The target is LolD, the ATP-binding protein of the bacterial lipoprotein-releasing system: MVVARLREVSHTIADRVLFDRLSLEVAAGESVAVMGPSGTGKTTLLSVLLGLVRPESGLVEVAGRDLSSMGASARARHRAGHVGMVFQFGELLPELSAMENVMLAAMLAGRRRGPSRDDARKLLAALGIEDVGVPAGAMSGGERQRVAIARAVINRPRLVLADEPTGALDAANRDHVAELLHALPRQWSCGVVVVTHDEKVAWGADRVVTFAGGRLAGVS

The starting binder is a nanobody of 122 residues: QVQLVESGGGLVQAGGSLRLSCAASGLIFSNYAMGWFRQAPGKEREFVAAINRSNFPNYADSVKGRFTISRDNSKNTQYLQMNSLKPEDTAVYYCAALRRSKTVKLDSFDYWGQGTQVTVSS

Predicted starting complex, target first:
Amino acid sequence: MVVARLREVSHTIADRVLFDRLSLEVAAGESVAVMGPSGTGKTTLLSVLLGLVRPESGLVEVAGRDLSSMGASARARHRAGHVGMVFQFGELLPELSAMENVMLAAMLAGRRRGPSRDDARKLLAALGIEDVGVPAGAMSGGERQRVAIARAVINRPRLVLADEPTGALDAANRDHVAELLHALPRQWSCGVVVVTHDEKVAWGADRVVTFAGGRLAGVS
Amino acid sequence: QVQLVESGGGLVQAGGSLRLSCAASGLIFSNYAMGWFRQAPGKEREFVAAINRSNFPNYADSVKGRFTISRDNSKNTQYLQMNSLKPEDTAVYYCAALRRSKTVKLDSFDYWGQGTQVTVSS
């Protein structure tokens, strides 16, 4: 079952062609690594899937919905319920605890507090965060990324996107976080797209595609 | 019932080349990531190279640029081309298979071959 589809997507920024009829399909149960040099449009690709950047042409479907058919408020609601995001530096609120950071995502999606808190506690424990009350600012980089993964999946999204999720981590934490990300598709019945330049991270994906010339090349 | 059988090992002088093969049976080869590990006398088994189902390789730093891993799904076989061999490459080389490729950790591999000896003389 396809959870994300780009079909013949083209996009130009500041007279530079980023995408030239780019196509990609991501299935539930699948992790896809997107590789390429810095500045090739990998982050913009994720922004298109988040509904934050509207491409000049082509089809973008996420969780069965054409993003171009929705206004900004509808895209934001769709994103909150169906798409999880893991950023390079975690982007947790440093004064909030691990629990509070995860609960914020649940509340923004309109979920009930009590059941969501129970879910968040179990999820954080499964990700190795035992003291859920520790402020995110006091956590290590690896711990913050694991909390960011919990935040990304708390709403049971159809799609999880990760932008250089291990770029600031040492080798042991990189391997651990990459393993967690690549396991999500089976554990959560979601599609995962990991943007990375790290070959060790990309190797763990079910598919690896390379960004070149505004398109993606590789075995699907 | 799964069998991984290595071949192509032997004695070679430093600077030389060898090509290892690993033929697999009893599994659907295209569903597996394939890898090579090695173990020198008195040392722990260490990662050498792996190639995932998407044909993407991963190399240990000590062999990157000298070794090339490849696979031929039509023959249920993976290969390790070893160039510019050094005495420290001397080890028993093991073929390994992994159903759910996430990392190249030793304990994540599901099936192992019996190994083939590679000896590099100075």

The site comprises helical target residues, including E179, H182, A183, R186, E199, K200 and W203, alongside strand residues M35, R207 and V208 and loop residues such as A205 and D206. In the starting complex, the nanobody surrounds the target's W203 with A33 from CDR1, A50, N52, F56 and N58 from CDR2, and L98 and V104 from CDR3. Numbering runs sequentially along each chain rather than following an antibody scheme. All structures and changes in binding described here are computed, and none has been measured.

The first mutant combines R53K in CDR2 with L98Y in CDR3 and is predicted to bind far more weakly than the starting design. Originally, R53 only grazes the target's D206, while L98 rests against W203. The mutant cannot be placed reliably on the target, so its contacts offer no explanation. Tyrosine may be too bulky beside the tryptophan, but the mutations are not tested separately, and neither is kept.

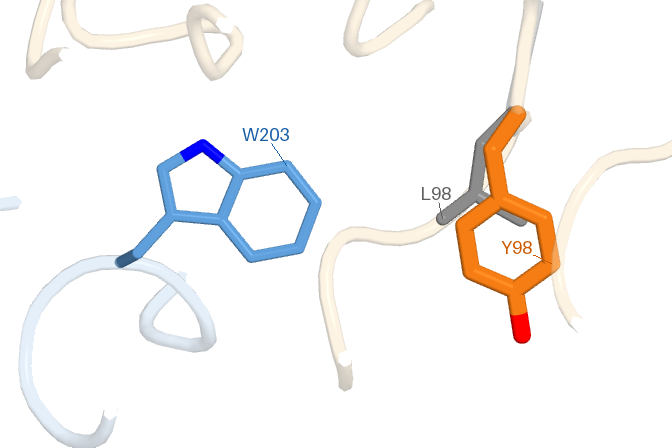
L98Y is shown beside the target's W203, with the old side chain in gray, the new one in orange and target residues in blue. Throughout, dashed lines are the polar contacts of just the one model drawn; only those that persist from model to model count as bonds in the text.

Pairing L98A with S101P, both in CDR3, is predicted to be helpful. Alanine gives up the leucine's contact with the target's W203, while proline settles against that residue, which serine had hardly reached. Proline offers a nonpolar ring and restricts the backbone, so it may both cover the indole and steady the loop. This double mutant becomes the current lead.

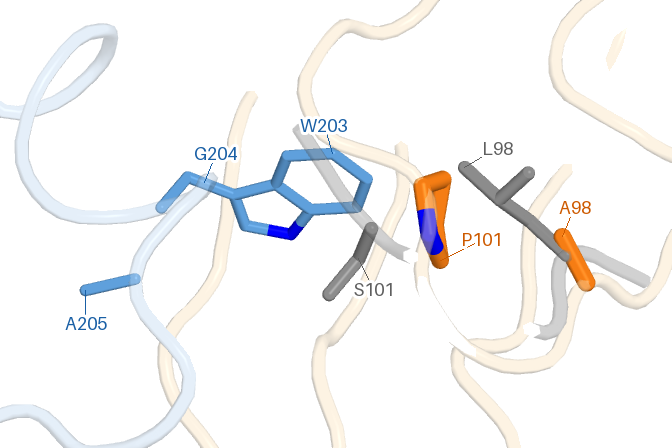
S101P and L98A are shown with target residues W203, G204 and A205.

The reversion P101S, which leaves A98 in place, lowers predicted affinity sharply. Serine still touches the target's W203 and even hydrogen-bonds to its backbone, but the binder's neighboring K102 loses contact with E179 and H182. This isolates the value of proline and suggests that it helps position the adjoining loop. P101 stays.

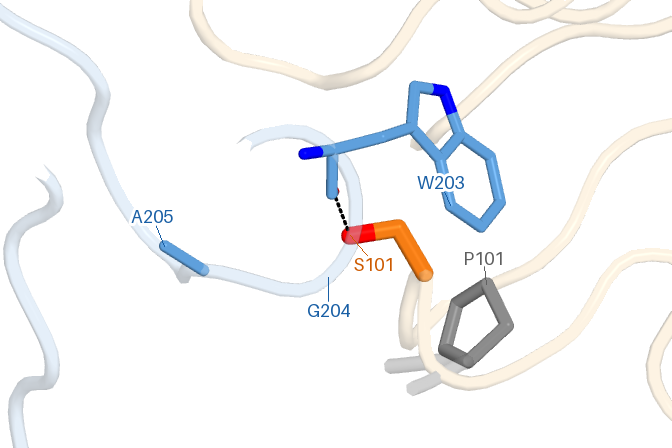
P101S is shown with target residues W203, G204 and A205.

With S54K in CDR2, the nanobody is a poorer predicted binder than the current lead. Serine lies against the target's R207 and hydrogen-bonds to the backbone of V208, whereas lysine merely brushes D206 and S220. A long, charged side chain apparently cannot replace a short hydroxyl at this strand, and a new contact between the binder's T103 and the target's D175 does not compensate. Serine is retained.

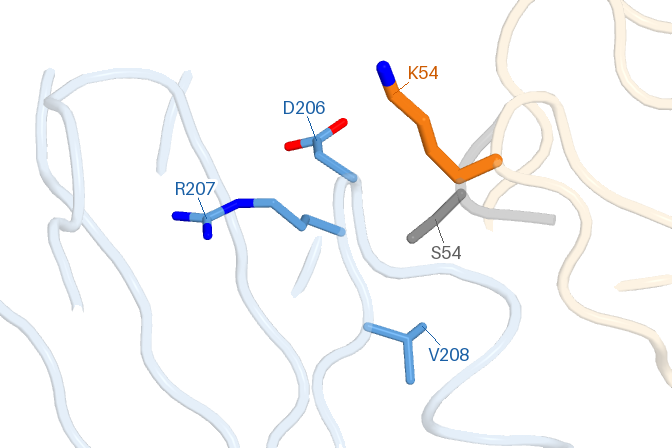
S54K is shown with target residues D206, R207 and V208.

N58L, also in CDR2, is expected to help greatly. Asparagine contacts only the target's W203, while leucine reaches E199 and K200 as well. Although these two residues end in charges, their side chains have hydrocarbon stems, which together with the indole plausibly make a good surface for leucine. The mutant becomes the current lead.

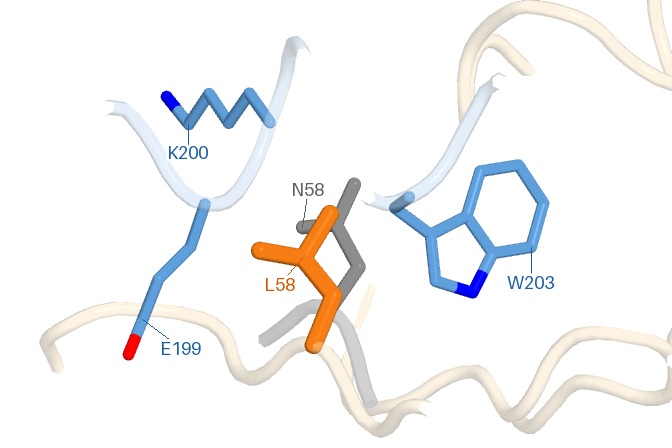
N58L is shown with target residues E199, K200 and W203.

Introducing I28T in CDR1 and K102L in CDR3 leaves predicted affinity about the same. Neither isoleucine nor threonine at position 28 makes lasting contact with the target. Leucine at 102 preserves the lysine's contacts with E179 and H182, although the binder's T103 loses its hydrogen bond to E179. The pair is not carried forward.

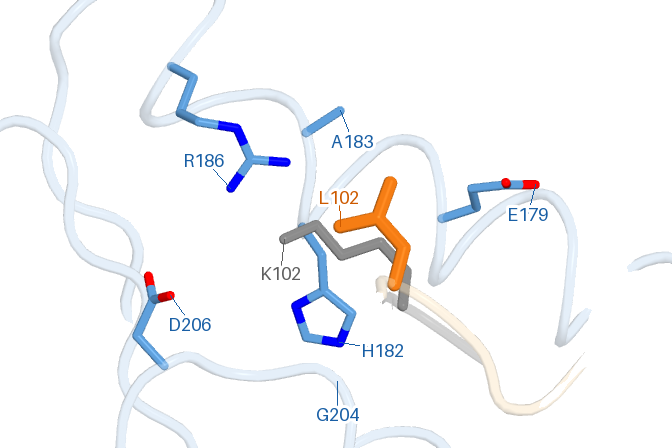
K102L is shown with target residues E179, H182, A183, R186, G204 and D206.

I28T together with T103S in CDR3 is predicted to be harmless, though without benefit. Position 28 again stays clear of the target. Serine keeps the threonine's hydrogen bond and contact with E179, suggesting that the methyl group is dispensable, and the binder's K105 gains a salt bridge to the same glutamate. The current lead is unchanged.

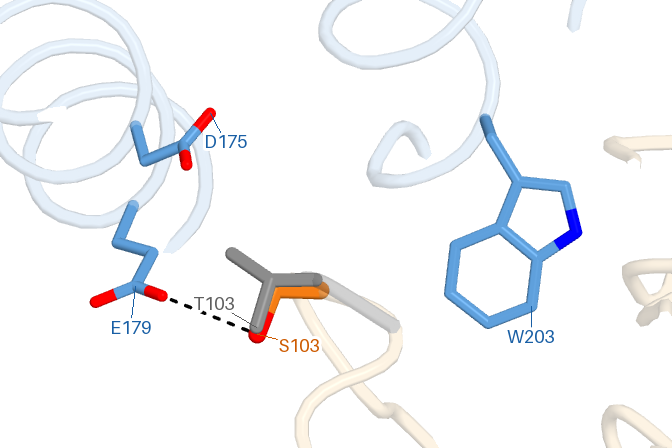
T103S is shown with target residues D175, E179 and W203.

K102L alone is predicted to bind about as tightly as the current lead. Leucine touches the target's E179 but here loses H182, and the hydrogen bond from the binder's T103 again disappears. A positive charge at 102 therefore seems unnecessary despite the nearby glutamate, though leucine brings no advantage and is not adopted.

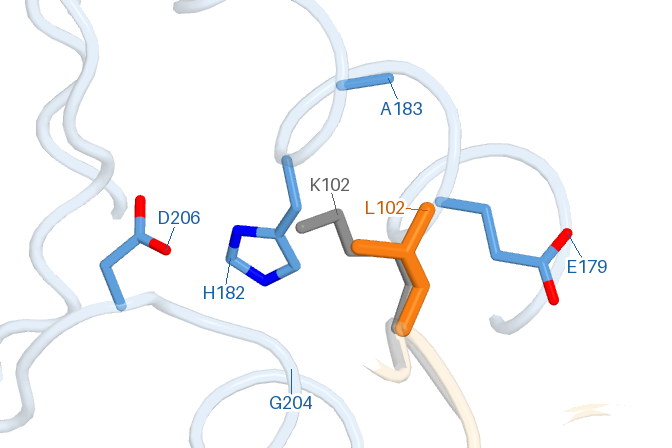
K102L is shown with target residues E179, H182, A183, G204 and D206.

For the combination of K102F and T103S, predicted affinity is higher. Phenylalanine keeps the contacts with the target's E179 and H182 and extends to A183, while serine maintains the hydrogen bond to E179. Elsewhere in the binder, R100 gains a hydrogen bond to the backbone of the target's G29, and K105 forms a salt bridge with E179. A broad aromatic ring may cover this helix better than lysine or leucine, but K102F is never tested alone, so the gain belongs to the pair. Both mutations enter the current lead.

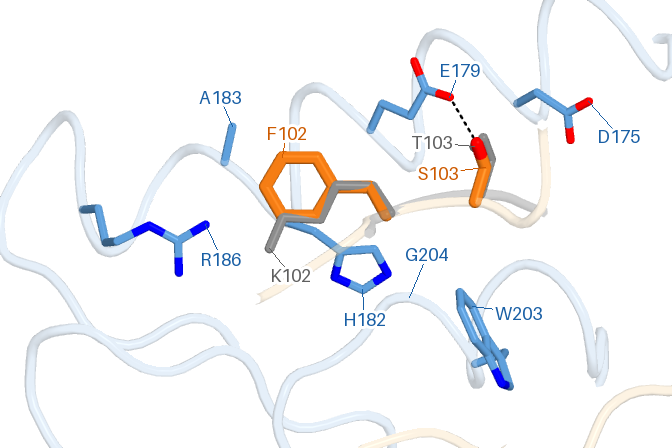
K102F and T103S are shown with target residues D175, E179, H182, A183, R186, W203 and G204.

L58S is predicted to be very harmful. Serine still touches the target's W203 but gives up E199 and K200, a loss that a new backbone hydrogen bond from the binder's A50 to W203 does not offset. Like asparagine before it, this polar residue seems to leave uncovered the surface that leucine buries. L58 remains.

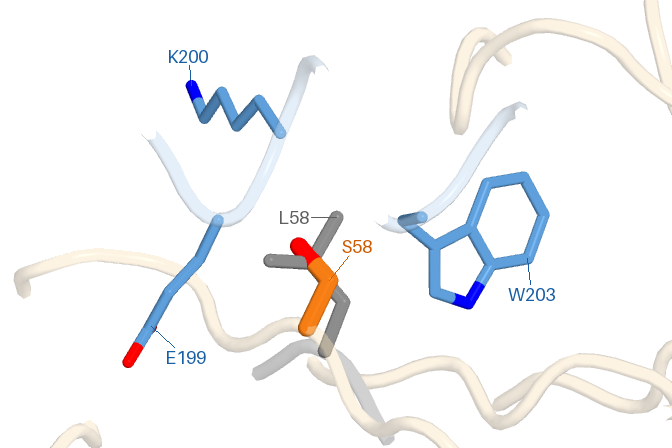
L58S is shown with target residues E199, K200 and W203.

A mutant carrying P101S and K105N in CDR3 is predicted to bind more weakly. Serine stays against the target's W203, but asparagine loses the salt bridge to E179. The binder's R100 also loses its hydrogen bond to G29 and its salt bridge with D206. Disturbed neighbors again fit a structural role for proline, although the effect of K105N cannot be separated out. Neither mutation is kept.

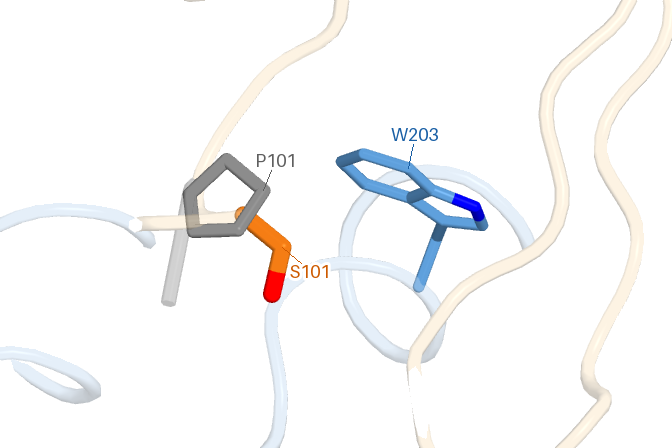
P101S is shown with the target's W203.

P101D with F109Y, both in CDR3, yields a far poorer predicted binder. In the current lead, P101 lies against the target's W203 and F109 only skims it. The mutant has no dependable modelled pose, so the cause is uncertain. A carboxylate beside the indole could be costly, but the added tyrosine hydroxyl may also contribute. The pair is discarded.

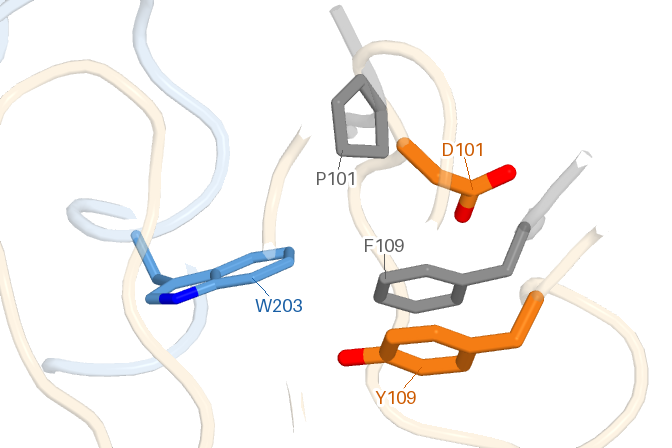
P101D and F109Y are shown with the target's W203.

Combining N52T and L58A in CDR2 is expected to hurt considerably. Threonine still touches the target's W203 but lacks the asparagine's hydrogen bonds to the backbone of W203 and A205. Alanine retains the leucine's partners, presumably covering less of them. The binder's S54 also loses R207 and V208, and F56 loses its backbone hydrogen bond to W203. New contacts, including a salt bridge from the binder's D61 to the target's K200, do not make up the difference. Either mutation could be responsible, and neither is kept.

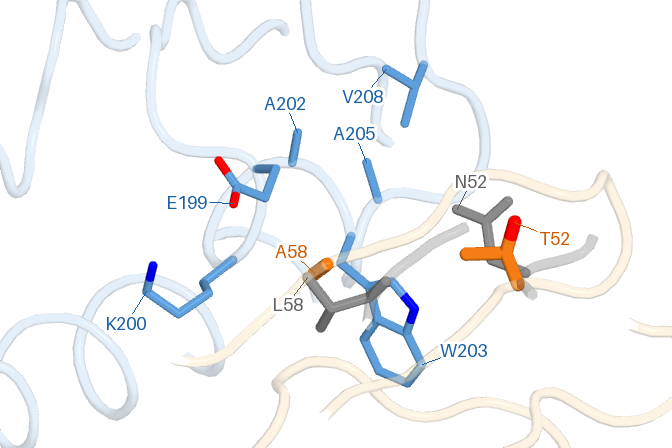
L58A and N52T are shown with target residues E199, K200, A202, W203, A205 and V208.

With F109D alone, predicted affinity is much lower. Phenylalanine has only marginal contact with the target's W203, and aspartate makes no stable contact, so direct interactions explain little. However, the binder's S54 loses R207, and R100 loses G29 and R186. F109 may support the binding loops from within the nanobody, and it is retained.

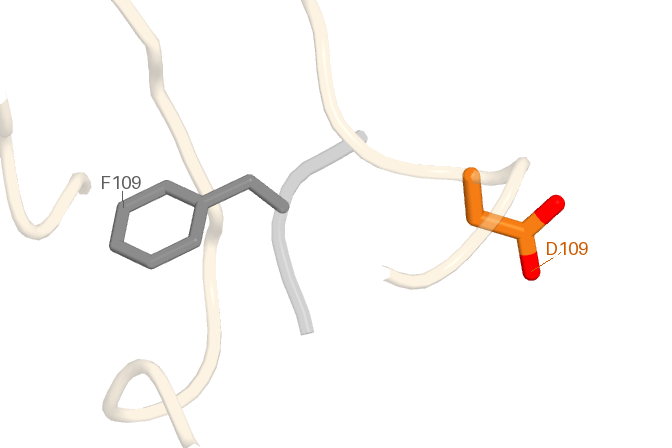
F109D is shown with the old binder laid onto the new pose, with no target residue close enough to be drawn.

The best design overall carries N58L, L98A, S101P, K102F and T103S. It has a confidently modelled interface and is predicted to bind far more tightly than the starting nanobody.

Its sequence is: QVQLVESGGGLVQAGGSLRLSCAASGLIFSNYAMGWFRQAPGKEREFVAAINRSNFPLYADSVKGRFTISRDNSKNTQYLQMNSLKPEDTAVYYCAAARRPFSVKLDSFDYWGQGTQVTVSS

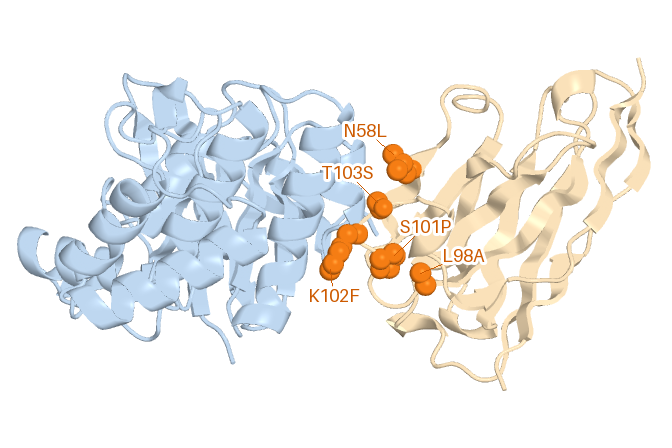
The whole final complex is shown with the target in pale blue, the binder in pale orange and side chains that differ from the start as orange spheres.

The predictions favor a binder that encloses the target's W203 in largely nonpolar side chains. The clearest preferences are leucine at binder position 58, spanning E199, K200 and W203, and proline at 101, which appears to organize CDR3. F56, present throughout, extends this cover toward M35 and V208. Around that core, the favored arrangement keeps N52 and S54 hydrogen-bonded to the target backbone and places F102 against the helix bearing H182 and A183, with S103 and K105 engaging E179. The predictions argue against small polar residues at 58, serine at 101, lysine at 54 and aspartate at 109, where the phenylalanine matters despite scarcely meeting the target. Tyrosine at 98, aspartate at 101 and threonine at 52 also warrant caution, although each is tested only alongside another mutation.